# Substitutions in a nanobody designed against a HicB-like antitoxin

The target was a HicB-like antitoxin domain-containing protein from the Terrabacteria group: MKYAVVYERTPNNYCAYAPDLPGCISTGKTWDDVREMIQEAITFHLEDMAENGEPVLLPRMSVGDAMAYHVESLSQAGEDIPDLETTFGTVEVEVATATSTAAPA

The starting binder was a 122-residue nanobody: QVQLQESGGGLVQAGGSLRLSCAASGSVSFIVEAGWYRQAPGKEREFVATIDFRYLKEYADSVKGRFTISRDNAKNTVYLQMNSLKPEDTAVYYCAVRVLGGNRPHRGEEYWGQGTQVTVSS

Backbone model:
């Protein structure tokens, strides 16, 4: 499964989140660190959902969709000028959990 | 091990303004969500405002348009600007934050401040 991810440079470190997985956030001291940490965070998030009997949230957003999501959420939050260095990508994860549906497109 | 230091409370006349600060120190990697709550004597603690890591804000109806929550991630500090204060805003104001610890990829832990008194005289 491939999830779109947003990466930001923060004043103290680097932050990443997956828009398809609300509350799935990670930090790291470098860009390389945060890329590793968000993969672990996504895996943990999906495993936690499965353990609690929650439906696994499949990836729905493309990178372009995640870019639009990011811009819209900042606009709704009233941020006038987001000057944080931001990049976008995907993270592939494998989860050994009970399947909720057939393989995605 | 996170400590919260609230400041900025005090006595103010109705119509006045105060700015509360909540500075987080210790093992603070990232504040995922922060908020302010208040408790007047003889009442239950009530929600005032929250801000998350995307700067999305939520306010209690009783303070909308008068109070503004903000955050400074460089200082790990959360603010509550309180304008047009009314006597019914008199309470102890508590800061609460949810913090990611270290490089952990999970939900984080919640911490509460000790509270700061706000008194609005008529």
């Amino acid at each position: 499964m491939k999830y779109a991810v947003v990466y930001e440079r923060t004043p103290n470190n680097y932050c990443a989140y997956a828009p398809d997985l609300p509350g799935c956030i990670s930090t790291g001291k470098t860009w390389d660190d945060v890329r590793e940490m968000i993969q672990e965070a996504i895996t943990f998030h999906l495993e936690d959902m499965a353990e609690n009997g929650e439906p696994v949230l499949l990836p729905r957003m493309s990178v372009g969709d995640a870019m639009a999501y990011h811009v819209e959420s900042l606009s709704q939050a009233g941020e006038d000028i987001p000057d944080l260095e931001t990049t976008f990508g995907t993270v592939e994860v494998e989860v050994a959990t009970a399947t909720s549906t057939a393989a995605p497109a | 091990q996170v400590q919260l230091q609230e400041s900025g409370g005090g006595l103010v006349q109705a119509g006045g303004s105060l700015r509360l600060s909540c500075a987080a120190s210790g093992s603070v990697s990232f504040i995922v969500e922060a908020g302010w709550y208040r408790q007047a004597p003889g009442k239950e603690r009530e929600f005032v405002a929250t801000i998350d890591f995307r700067y999305l804000k939520e306010y209690a109806d009783s303070v909308k348009g008068r109070f503004t929550i903000s955050r400074d991630n460089a200082k790990n500090t959360v603010y509550l600007q309180m304008n047009s204060l009314k006597p019914e805003d008199t309470a102890v104001y508590y800061c609460a934050v949810r913090v990611l610890g270290g490089n952990r990829p999970h939900r984080g832990e919640e911490y509460w401040g000790q509270g700061t008194q706000v008194t609005v005289s008529s």

All structures and effects on binding described here came from computation, and none was measured in an experiment. Residues are numbered sequentially along each chain, not by an antibody scheme.

The site ran from a target loop at Pro11 to Asn13, across strands carrying Tyr17, Ile25 and Thr27, to a helix bearing Phe44 and Asp48. In the starting model, the nanobody's framework met the loop, all three CDRs touched the strands, and CDR3 reached the helix. Each round modified the best design so far, called the template.

## Round 1: L56V

Predicted binding was about the same with valine at this CDR2 position. The binder's Leu56 had rested on target Gln76 and Ala77, whereas the shorter valine made no lasting contact. Binder His106 gained a contact with target Ala41, and the starting design remained the template.

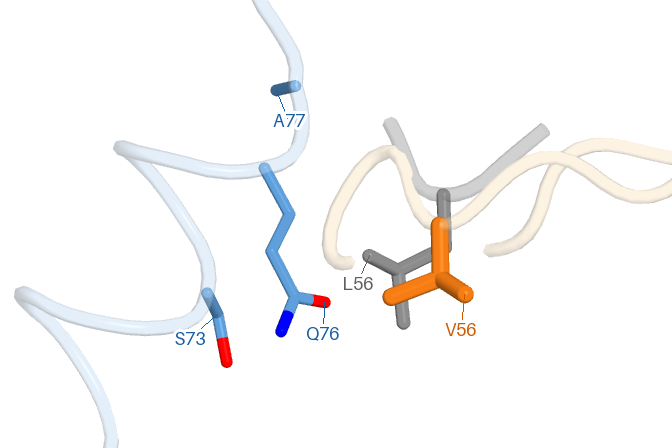
L56V beside target Ser73, Gln76 and Ala77, with the old side chain gray, the new one orange and target residues blue. In every panel, a dashed line is a polar contact in that particular model; the text follows the consensus of the predictions, so the two can differ.

## Round 2: L56I

Isoleucine also left predicted binding essentially unchanged and was not kept. It only grazed target Ser73 and Ala77, while binder His106 again reached target Ala41. Leucine's packing here apparently mattered little.

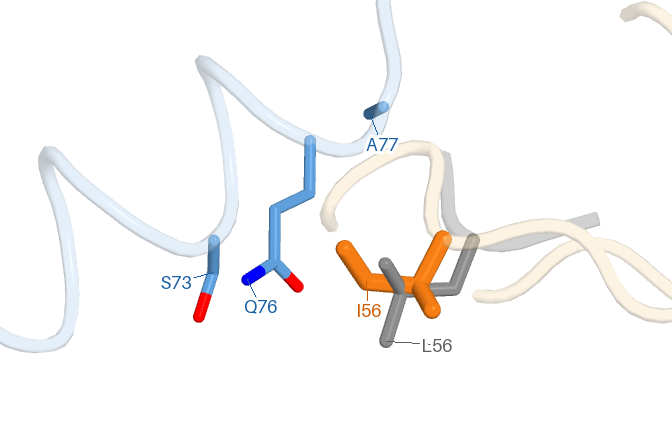
L56I with target Ser73, Gln76 and Ala77.

## Round 3: G102P

Proline at this CDR3 position made predicted binding stronger, and the variant became the template. Neither residue touched the target steadily. Elsewhere, binder His106 gained target Ala41 and binder Leu56 lost target Ala77. Because the His106 contact had already appeared without benefit, the contacts did not explain the gain. Proline restricts the backbone far more than glycine and may have steadied the loop.

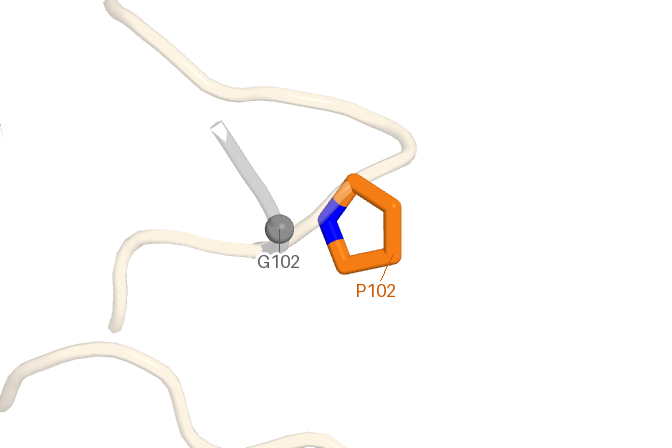
G102P, with no target residue near enough to draw.

## Round 4: P105I

This CDR3 variant was expected to be a weaker binder and was dropped. Binder Pro105 had only brushed target Met37, while isoleucine lay against target Ser26, Ala41 and Phe44. Binder Tyr55 and Leu56 picked up target Pro82 and Ala77, respectively, but binder His106 lost target Ala41. The added packing may have come at the expense of a loop shape that proline supported.

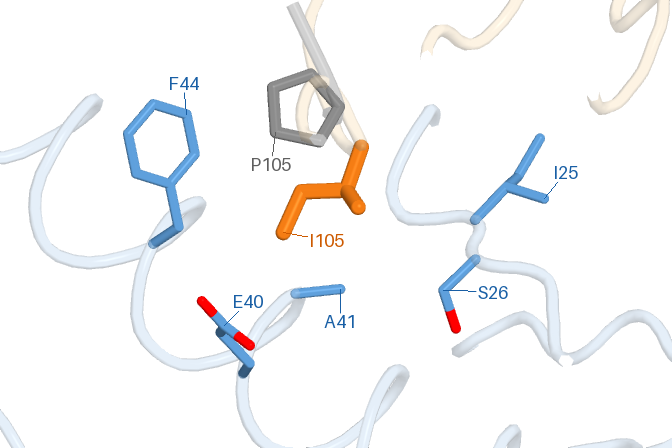
P105I with target Ile25, Ser26, Glu40, Ala41 and Phe44, the old binder superimposed on the new pose.

## Round 5: F53I

Predicted binding was far weaker with isoleucine here in CDR2, so phenylalanine stayed. Its ring had covered target Tyr17 and Ile25, and the variant could not be placed reliably on the target. A smaller, branched side chain probably could not replace that broad, flat surface.

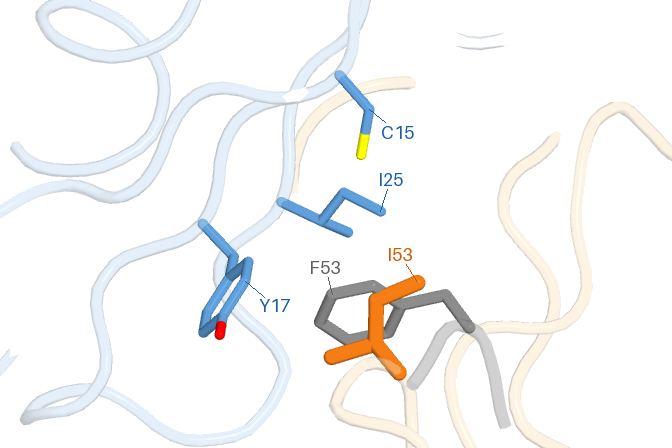
F53I near target Cys15, Tyr17 and Ile25.

## Round 6: L100F

Phenylalanine at this CDR3 position made predicted binding much weaker and was rejected. Binder Leu100 had sat against target Ile25 and Ser26. The variant had no dependable pose to inspect, but the rigid ring may have been too bulky for the space against the strand.

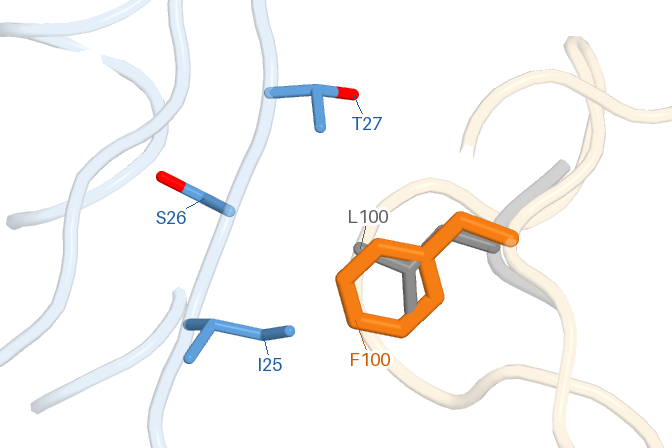
L100F near target Ile25, Ser26 and Thr27.

## Round 7: L100H

With histidine in the same place, predicted binding was weaker, and leucine was retained. Histidine still touched target Ile25 and hydrogen-bonded to its backbone, but lost Ser26. Binder Tyr55 gained target Pro82, and binder Leu56 regained target Ala77. The hydrogen bond plausibly failed to repay the cost of burying a polar ring.

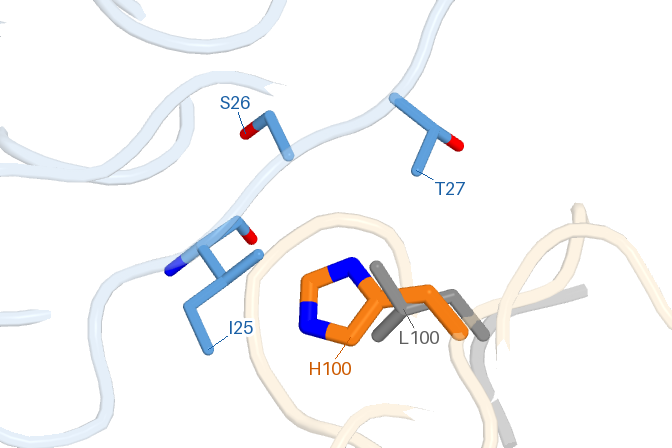
L100H alongside target Ile25, Ser26 and Thr27.

## Round 8: P105K

The lysine variant was expected to be a weaker binder, leaving the template unchanged. Lysine leaned on target Phe44, replacing proline's faint touch on Met37. Binder Tyr55 and Arg104 gained target Pro82 and Met37, respectively, but binder His106 lost target Ala41 and Phe44, and binder Ala74 lost target Pro11. Both replacements of Pro105 thus disturbed its neighbor, consistent with proline organizing the loop.

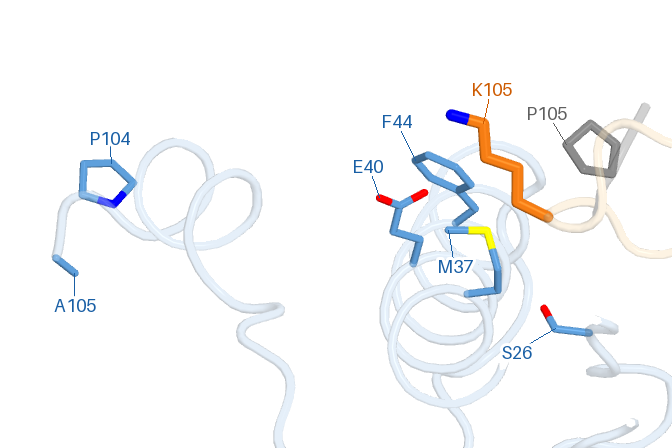
P105K with target residues including Ser26, Met37, Glu40 and Phe44.

## Round 9: L100Y

Tyrosine gave far weaker predicted binding and was discarded. Where leucine had fitted against target Ile25 and Ser26, no trustworthy arrangement emerged. As with phenylalanine, excess bulk was a reasonable guess.

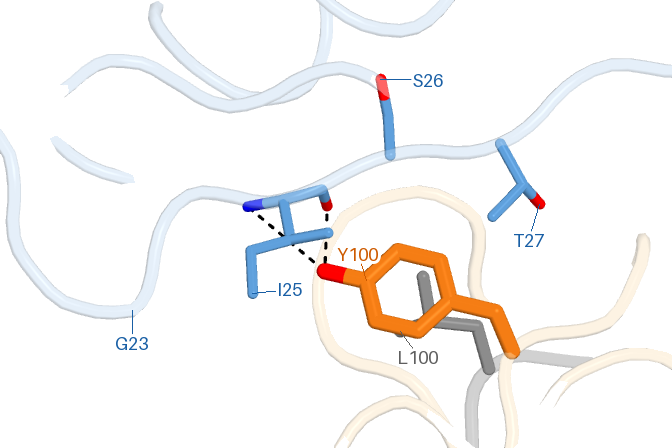
L100Y near target Gly23, Ile25, Ser26 and Thr27.

## Round 10: R54N

Predicted binding held about level after this CDR2 substitution, and arginine stayed. Binder Arg54 had formed a salt bridge with target Glu8 and hydrogen bonds with Tyr17 and His70, also resting on Tyr17. Asparagine preserved only the Tyr17 interactions. Meanwhile, binder Phe30 reached target Thr10, and binder Lys57 hydrogen-bonded to the backbone of target Ala77. Either these compensated or arginine's longer reach contributed little.

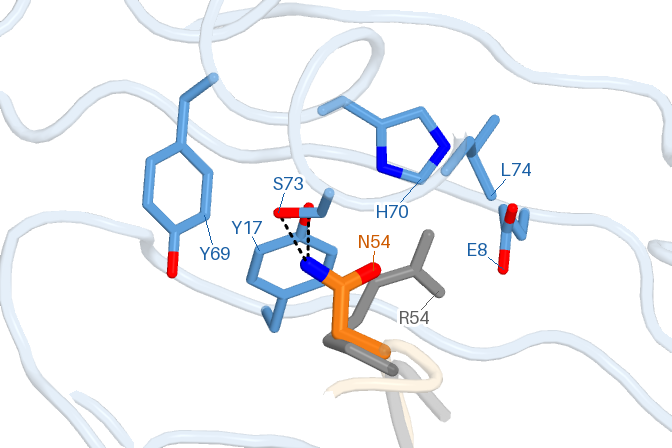
R54N among target Glu8, Tyr17, Tyr69, His70, Ser73 and Leu74.

## Round 11: N103S

Serine made no appreciable difference to predicted binding and was not adopted. Neither side chain at this CDR3 position held a target contact, which probably made the polar exchange easy to tolerate.

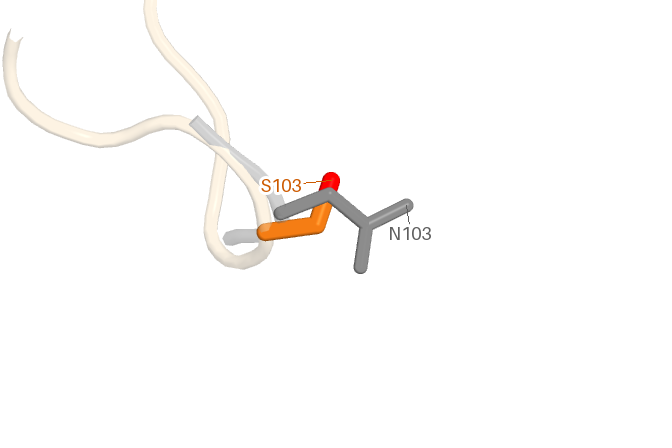
N103S, with no target residue within drawing distance.

## Round 12: F53Y

The tyrosine variant was expected to be a stronger binder, and F53Y joined G102P in the template. The ring still covered target Tyr17 and Ile25, and the residue now also touched target Gly23 and hydrogen-bonded to its backbone. Binder Arg54 gained packing against target Tyr69 while losing its links to Glu8 and His70. Tyrosine likely helped because its hydroxyl added a polar anchor without sacrificing the aromatic fit.

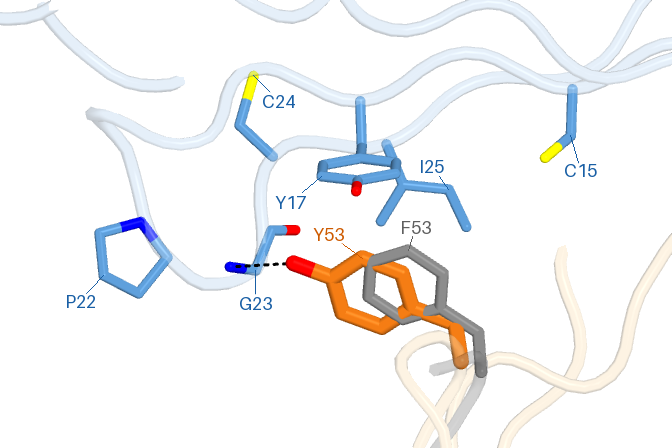
F53Y with target Cys15, Tyr17 and Pro22 through Ile25.

## Round 13: L100A

Predicted binding became far weaker with alanine, which was not kept. No reliable pose was found, and a lone methyl group presumably could not reproduce leucine's packing on target Ile25 and Ser26. Smaller, larger and more polar residues had all fared worse, suggesting a need for a closely fitting hydrophobic side chain.

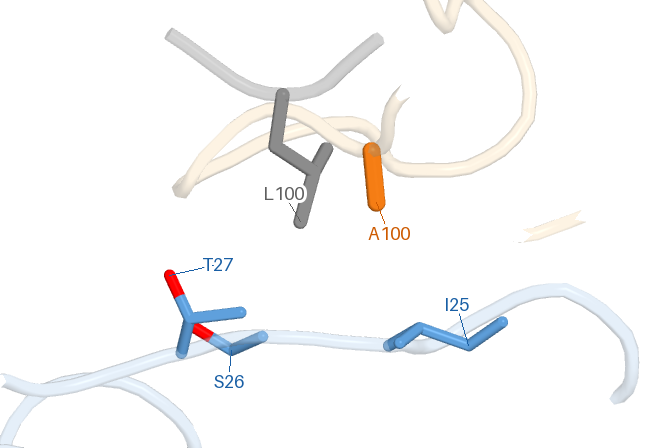
L100A beside target Ile25, Ser26 and Thr27.

## Round 14: Y55M

This CDR2 variant was expected to be a much weaker binder, so tyrosine remained. Binder Tyr55 had lain against target Ala77 and Pro82, and with methionine the binding pose was uncertain. A flexible chain may have been a poor substitute for a flat ring against these small nonpolar residues.

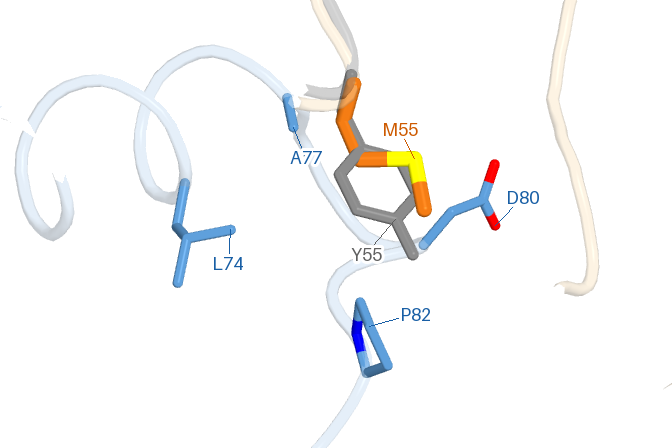
Y55M superimposed on the template's pose, with target Leu74, Ala77, Asp80 and Pro82.

## Round 15: K57Y

Tyrosine at this CDR2 position left predicted binding far weaker and was rejected. Binder Lys57 had donated a hydrogen bond to the backbone of target Ala77, while the variant yielded no convincing pose. Loss of that bond, loss of charge or added bulk could each have been responsible.

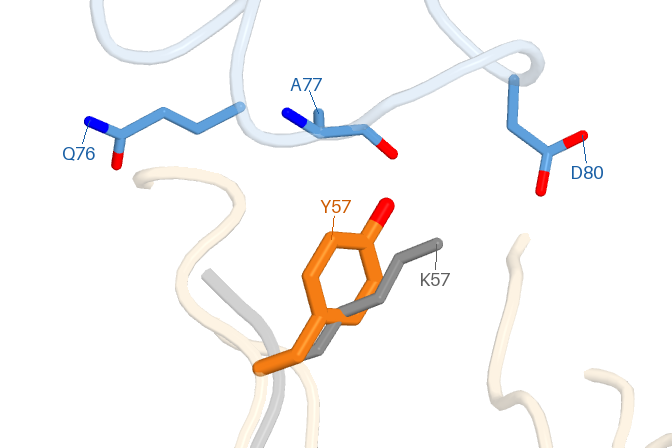
K57Y superimposed on the template's pose, with target Gln76, Ala77 and Asp80.

## Round 16: Y53L

Predicted binding was much weaker with leucine, and the template kept Tyr53. Leucine still touched target Tyr17 and Ile25 but lost both the packing and the hydrogen bond at Gly23. Binder Phe30 and Arg54 gained target Thr10 and Ser73, while binder Tyr55 and Arg107 lost packing on target Ala77 and Phe44, respectively. Together with F53I, this suggested that the aromatic ring itself mattered.

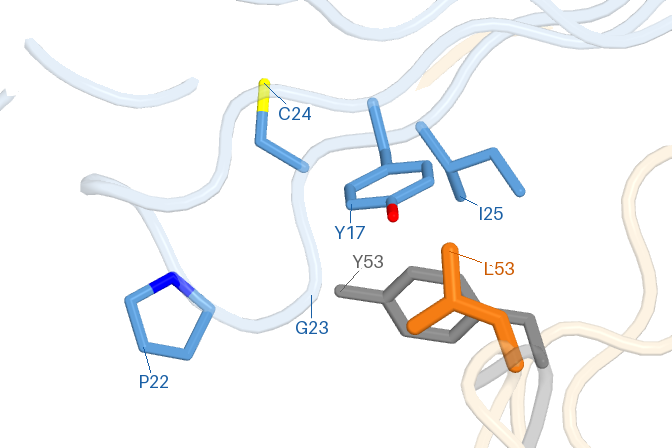
Y53L with target Tyr17 and Pro22 through Ile25.

## Round 17: R107P

Proline here in CDR3 made predicted binding weaker and was not carried forward. It preserved arginine's contact with target Phe44 but not the salt bridge to Asp48. Binder His106 left target Glu40 for Cys24 and the backbone of Gly23, and binder Ala74 gained a backbone hydrogen bond to target Asn12. The missing charge pair was a likely cause, although the loop's rearrangement may have contributed.

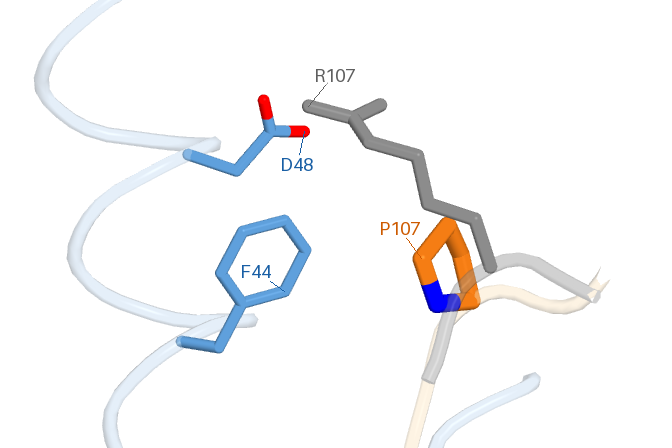
R107P facing target Phe44 and Asp48.

## Round 18: L56Q

With glutamine, the nanobody was expected to be a stronger binder, and the substitution was kept. Leu56 had no stable target contact in this template, nor did glutamine, so contacts offered no explanation. A polar side chain may simply have suited an exposed position.

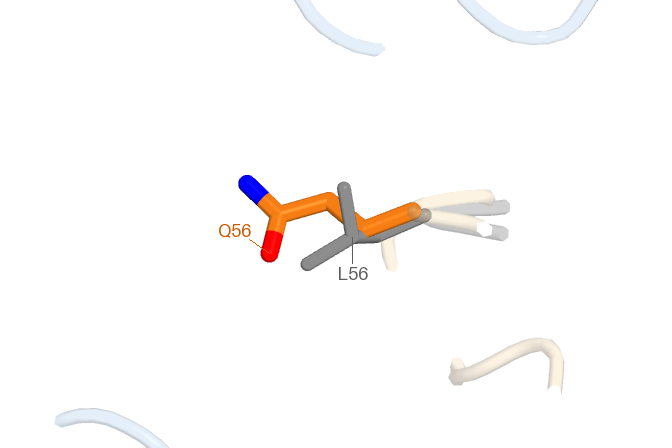
L56Q, with no target residue close enough to show.

## The final design: F53Y, L56Q and G102P

The best design carried these three substitutions: QVQLQESGGGLVQAGGSLRLSCAASGSVSFIVEAGWYRQAPGKEREFVATIDYRYQKEYADSVKGRFTISRDNAKNTVYLQMNSLKPEDTAVYYCAVRVLGPNRPHRGEEYWGQGTQVTVSS

Its predicted binding was far stronger than that of the starting nanobody, although confidence in the modelled interface was only moderate.

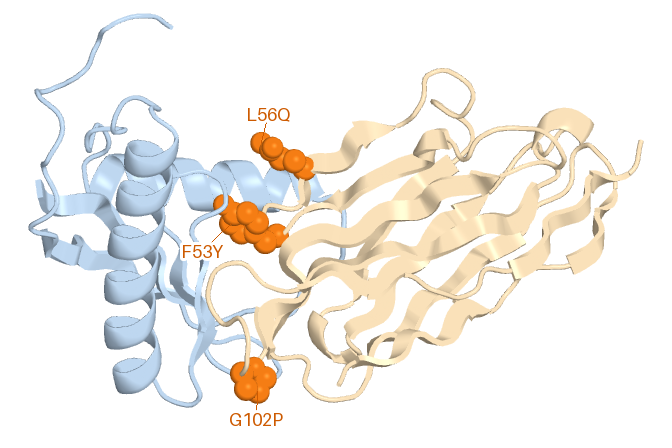
The final complex, with the target pale blue, the binder pale orange and the side chains from F53Y, L56Q and G102P as orange spheres.

## What this target wants from a binder

At the strands around target Tyr17 and Ile25, the predictions favored an aromatic residue at binder position 53, preferably tyrosine for its hydrogen bond to target Gly23, and leucine at position 100. On the flanks, they favored binder Tyr55 and Lys57 near target Ala77, and positively charged Arg107 opposite target Asp48. Binder Ser29, Phe30, Val32, Asn73, Ala74 and His106 also made contacts, but their side chains were never varied.

Positions with little or no contact mattered too, with proline preferred at binder positions 102 and 105 and glutamine at 56. Position 54 tolerated asparagine, and 103 tolerated serine. The predictions disfavored aliphatic residues at 53, rings or alanine at 100, methionine at 55, tyrosine at 57, and trading away Pro105 or the Arg107 salt bridge, even where new contacts appeared in return.